# Tuning an antibody against a DUF6916 protein

A phenylalanine lay on a strand of the target, a DUF6916 domain-containing protein from Pseudoalteromonas, with the antibody's heavy-chain loops gathered around its ring.

Target sequence: MEKFTFENVERTQGSIVKVAGQDGEVELRVSSVDRTKLNGEQWDAFRVLLKGSADEPLEQGIYRLTHDAFSDTELFLSPNSETEYEIYITTQK

Starting antibody Fv: VH: QVQLVQSGAEVKKPGASVKVSCKASGYTFIKSVINWMRQAPGQGLEWMGWIYPKQAAIKYADKFQGRVTFTLDTSISTAYMELSRLRSDDTAVYYCARSKPQGNTPDYWGQGTLVTVSS VL: DVVMTQSPLSLPVTLGQPASISCRSSQSLLGRNGESLLHWYLQKPGQSPQLLIYKASNRFSGVPDRFSGSGSGTDFTLKISRVEAEDVGVYYCMQSRFSPYTFGQGTKLEIK

All structures and outcomes here were computed predictions, and none came from an assay. Antibody residues are marked HC (heavy chain) or LC (light chain) and numbered sequentially along each chain shown. Unmarked residues belong to the target.

That phenylalanine, F76, initially met HC V33, HC W50, HC Y52 and HC P101. Both chains also reached a target loop bearing E59 and Q60, while LC F98 rested along P79 to E82.

## 1. LC positions 37 and 99

The first variant combined L to Y at LC position 37 with S to A at LC position 99. The leucine had grazed E59, and the serine had shared a backbone hydrogen bond with P79.

The variant was predicted to be a stronger binder than the starting design, and both mutations were kept. LC Y37 lay against E59 and hydrogen-bonded to it, while LC A99 had no persistent contact. HC K59 traded its E86 salt bridge for a hydrogen bond to N80. A tyrosine hydroxyl suits a carboxylate, which may explain the gain, though neither mutation was tested alone here.

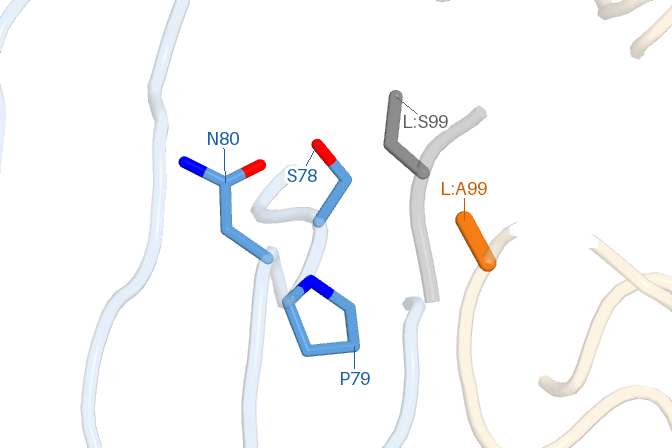
S to A at LC position 99 beside S78, P79 and N80, with the old side chain gray, the new one orange and target residues blue. Dashes in these pictures mark polar contacts in a single prediction; the text follows the consensus of the predictions, so the two can differ.

## 2. HC positions 33, 56 and 103

Next came V to F at HC position 33, A to Q at HC position 56 and G to R at HC position 103. The valine had contacted F76, the alanine had brushed L38 and T90, and the glycine had shared a backbone hydrogen bond with Q60.

The variant was expected to fall far short of the best design so far and was dropped. It could not be placed reliably on the target. Every side chain grew, so crowding was a possible but unconfirmed cause.

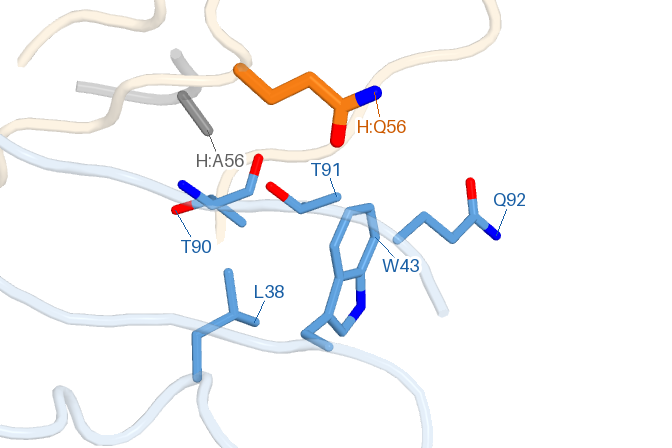
A to Q at HC position 56, with L38, W43 and T90.

## 3. HC positions 56 and 102, LC position 33

This variant carried A to L at HC position 56, Q to N at HC position 102 and N to S at LC position 33. The alanine had skimmed L38 and T90, the glutamine had hydrogen-bonded to E59 and the I62 backbone, and the asparagine had leaned on D23.

The mutations were predicted to make a better binder and were carried forward. HC L56 settled against W43 and T90. HC N102 kept the I62 bond and met G61 instead of E59, while LC S33 scarcely reached D23. Leucine plausibly covered nonpolar surface beyond alanine's reach, although its contribution was not isolated.

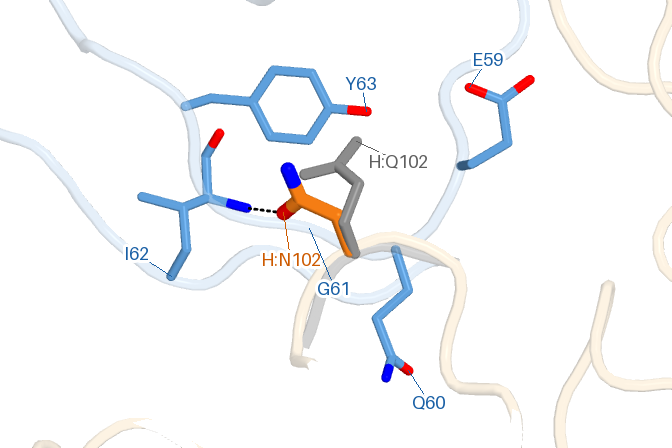
Q to N at HC position 102, with E59, G61 and I62.

## 4. HC position 57

A to G at HC position 57 removed a CDR-H2 methyl group that had rested on Y88.

The mutation was computed to be favorable for binding and was kept. Glycine hardly met Y88, but HC K59 now lay against that ring and the HC L56 backbone hydrogen-bonded to T90. HC N104 gained a bond to Q60 as HC G103 lost its own. Glycine's small size and flexibility may have let the loop seat better.

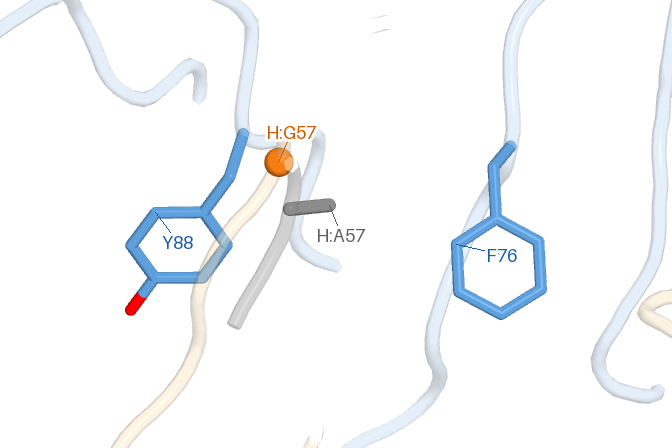
A to G at HC position 57, with F76 and Y88.

## 5. HC position 104

N to G at HC position 104 removed a CDR-H3 side chain that had touched and hydrogen-bonded to Q60.

The variant was modelled as a stronger binder and became the best design so far. Glycine only grazed Q60 and nothing new formed, so the contacts did not explain the gain. Relief of loop strain was one possibility.

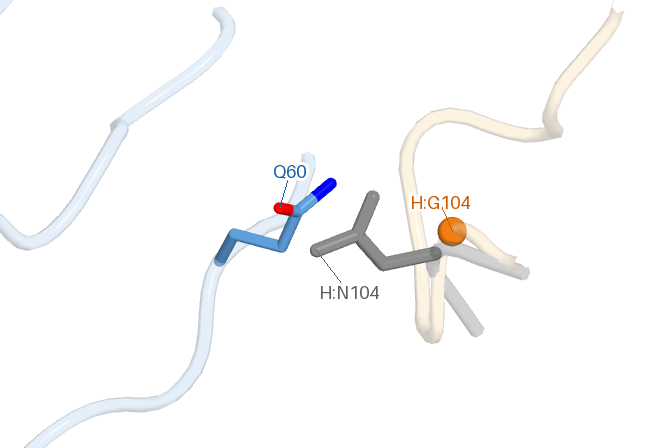
N to G at HC position 104, with Q60.

## 6. HC position 33

V to I at HC position 33 lengthened a CDR-H1 side chain lying against F76.

The variant was expected to roughly equal the best design so far and was not kept. Isoleucine still met F76, while HC Y52 left I62 and LC S33 lost its backbone bond to E59. The extra carbon apparently fitted without helping.

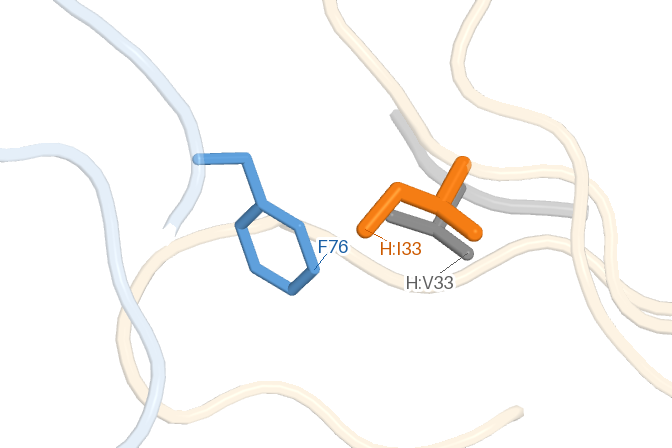
V to I at HC position 33, with F76.

## 7. HC position 33, LC position 35

V to I at HC position 33, beside F76, was paired with E to D at LC position 35, where glutamate had no lasting target contact.

The pair was predicted to leave binding about unchanged and was set aside. HC I33 contacted F76, and HC Y52 again left I62. LC D35 stayed unengaged, so shortening this acid probably mattered little.

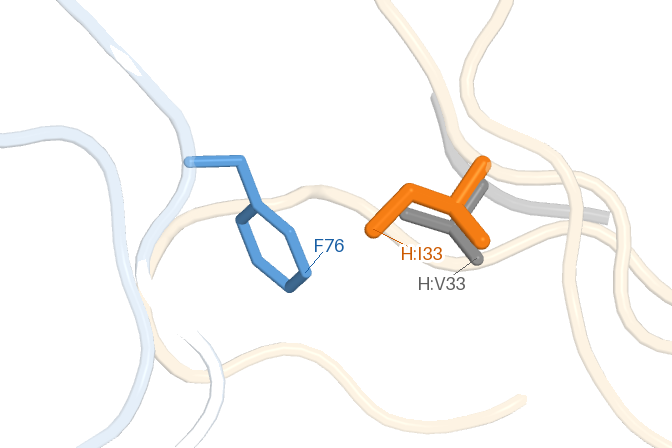
V to I at HC position 33, shown with F76.

## 8. LC position 96

S to T at LC position 96 added a methyl group to a CDR-L3 residue that had brushed Q60.

The mutation was computed to be essentially neutral and was not adopted. Threonine found no stable partner, and LC R32 slipped off P57. The position seemed peripheral.

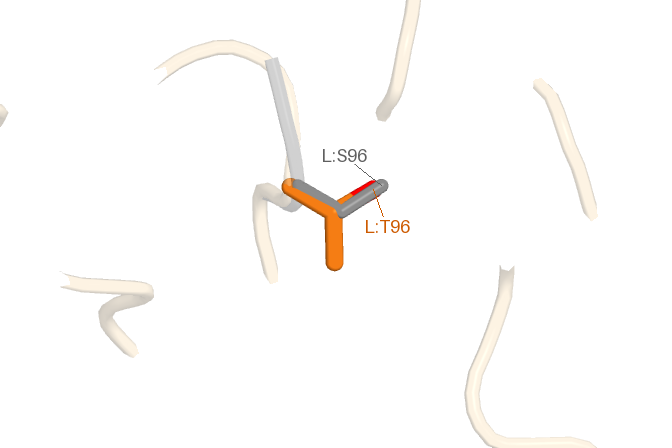
S to T at LC position 96, with no target residue near enough to draw.

## 9. HC position 33, LC position 96

This variant joined V to I at HC position 33 with S to T at LC position 96. Valine had rested on F76, and serine had just reached Q60.

It was predicted to be about as effective a binder as the best design so far, which stayed in place. Both new residues made similar contacts to the old ones. Among other shifts, a backbone bond to Q60 passed from HC P101 to HC G104, suggesting rearrangement without net benefit.

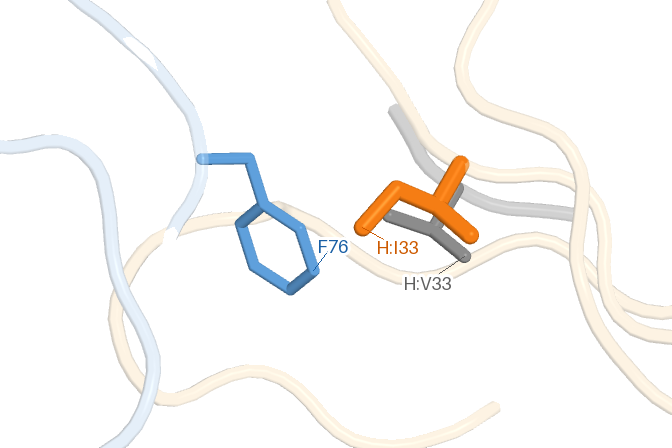
V to I at HC position 33, next to F76.

## 10. HC positions 33 and 103

V to I at HC position 33 came with G to K at HC position 103. Valine had contacted F76, while glycine by now only skimmed Q60.

The variant was expected to roughly match the best design so far and was not retained. Isoleucine held F76, and HC Y52 again lost I62. Lysine had no regular partner and perhaps pointed into solvent.

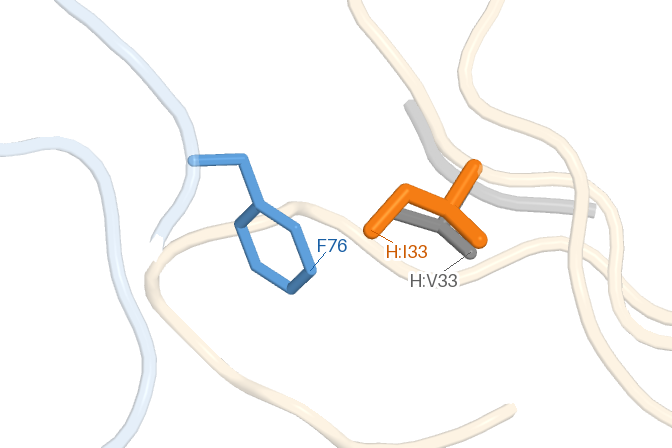
V to I at HC position 33, alongside F76.

## 11. HC positions 52 and 56

CDR-H2 received Y to G at HC position 52 and L to F at HC position 56. Tyrosine had covered I62 and F76. Leucine had contacted L38 and T90, with its backbone bonded to T90.

The pair was predicted to make a far poorer binder and was discarded. No dependable arrangement of the complex emerged. Losing the tyrosine ring may have opened a cavity, or phenylalanine may have been too bulky, but the two effects could not be separated.

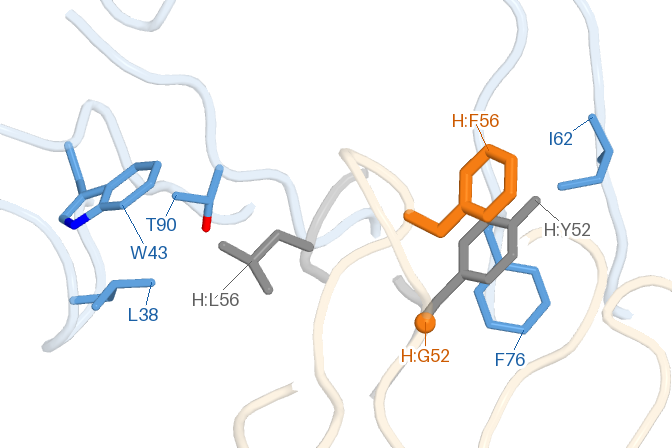
Y to G at HC position 52 and L to F at HC position 56, laid onto the earlier design's pose with L38, W43, I62, F76 and T90.

## 12. HC position 102, LC position 97

N to Q at HC position 102 accompanied R to K at LC position 97. The old residues had hydrogen-bonded to the backbones of I62 and L58, respectively.

The mutations were computed to be unfavorable and were dropped. HC Q102 merely brushed Q60, G61 and I62, LC K97 formed a salt bridge with E82, and the LC S33 side chain released E59. The new charge pair apparently did not repay the lost hydrogen bonds.

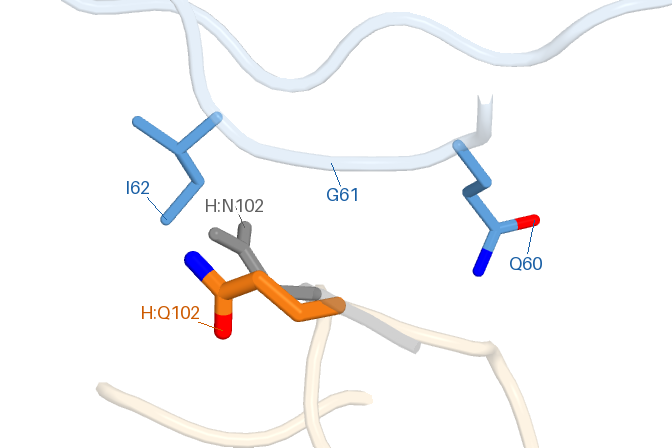
N to Q at HC position 102, with Q60, G61 and I62.

## 13. HC positions 52 and 101, LC position 101

The mutations were Y to F at HC position 52, P to S at HC position 101 and Y to I at LC position 101. Both HC residues had pressed against I62 and F76. The proline backbone and the LC tyrosine had hydrogen-bonded to Q60.

The variant was modelled as a much weaker binder and was rejected. HC F52 preserved its packing, but HC S101 and LC I101 disengaged. Those losses were the likely cause, outweighing new bonds from HC K54 to E74 and HC G103 to Q60.

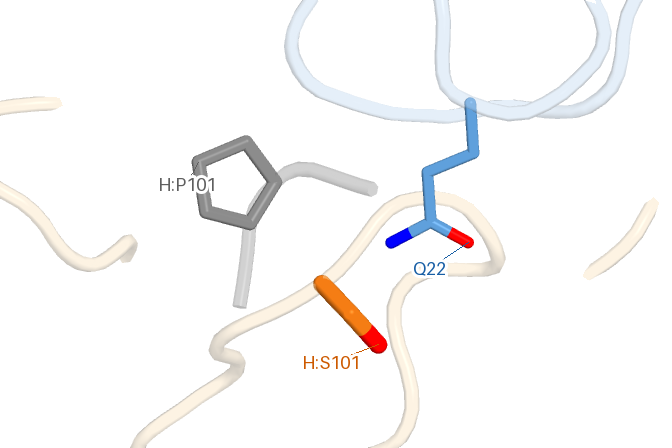
P to S at HC position 101, with the old binder laid onto the new pose and Q22 drawn.

## 14. LC position 99

A to S at LC position 99 restored the original residue. By this stage, the alanine shared a backbone hydrogen bond with P79.

The variant was expected to bind about as well as the best design so far, and alanine stayed. Serine made the same bond, which needs no particular side chain. This indirectly suggested that LC Y37 drove the first variant's gain.

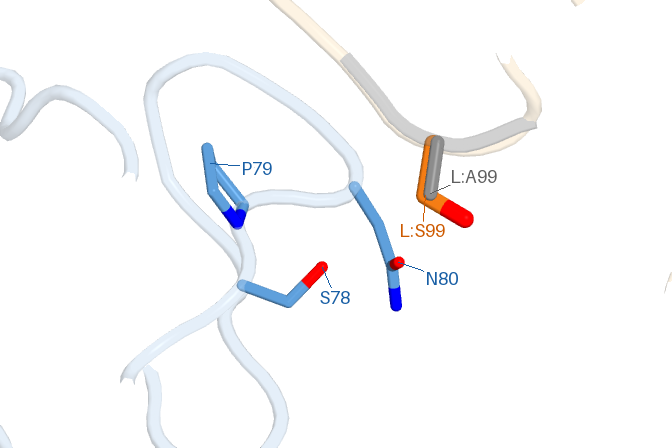
A to S at LC position 99, with S78, P79 and N80.

## 15. HC positions 100, 103 and 106

CDR-H3 received K to D at HC position 100, G to K at HC position 103 and P to L at HC position 106. Lysine and glycine had grazed Q60, and proline had no consistent contact.

The mutations were predicted to leave binding about unchanged and were not kept. The new residues stayed just as marginal, which probably explained the tolerance. LC S33 and LC Y37 lost their hydrogen bonds to E59 without evident net cost.

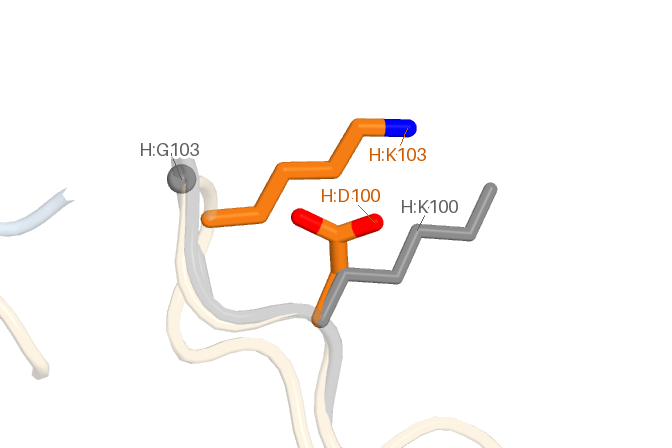
K to D at HC position 100 and G to K at HC position 103, with no target residue near enough to draw.

## The best design and what the target favored

Variant 5 was the best overall, with a confidently modelled interface and far better predicted binding than the start. It carried HC L56, HC G57, HC N102, HC G104, LC S33, LC Y37 and LC A99.

Final sequence: VH: QVQLVQSGAEVKKPGASVKVSCKASGYTFIKSVINWMRQAPGQGLEWMGWIYPKQLGIKYADKFQGRVTFTLDTSISTAYMELSRLRSDDTAVYYCARSKPNGGTPDYWGQGTLVTVSS VL: DVVMTQSPLSLPVTLGQPASISCRSSQSLLGRSGESYLHWYLQKPGQSPQLLIYKASNRFSGVPDRFSGSGSGTDFTLKISRVEAEDVGVYYCMQSRFAPYTFGQGTKLEIK

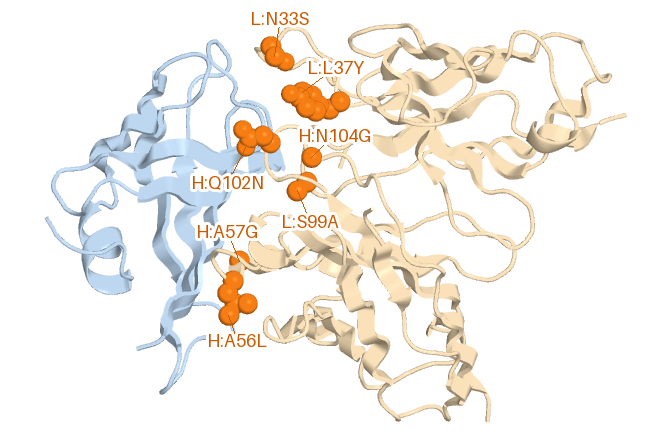
The final complex, with the target pale blue, the binder pale orange and side chains differing from the start as orange spheres.

The predictions favored nonpolar cover for the F76 and I62 patch: valine or isoleucine at HC 33, and the rings of HC W50, HC Y52 and HC P101. Nearby, HC Q55 bonded to the target backbone and HC K59 paired with E86. Leucine was preferred at HC 56, and glycine at HC 57 and HC 104 gave the only gains traced to single mutations.

Around L58 to I62, the predictions favored hydrogen-bonding side chains: HC N102 and LC R97 for the backbone, and LC Y101 for Q60. LC S33 and LC Y37 offered hydroxyls to E59, although those bonds did not appear essential. LC F98 supplied an aromatic face along P79 to E82.

The combinations to avoid, on these predictions, were those that enlarged HC 33, HC 56 and HC 103 together, stripped rings from around F76 and Q60, or gave up the bonds to the I62 and L58 backbones.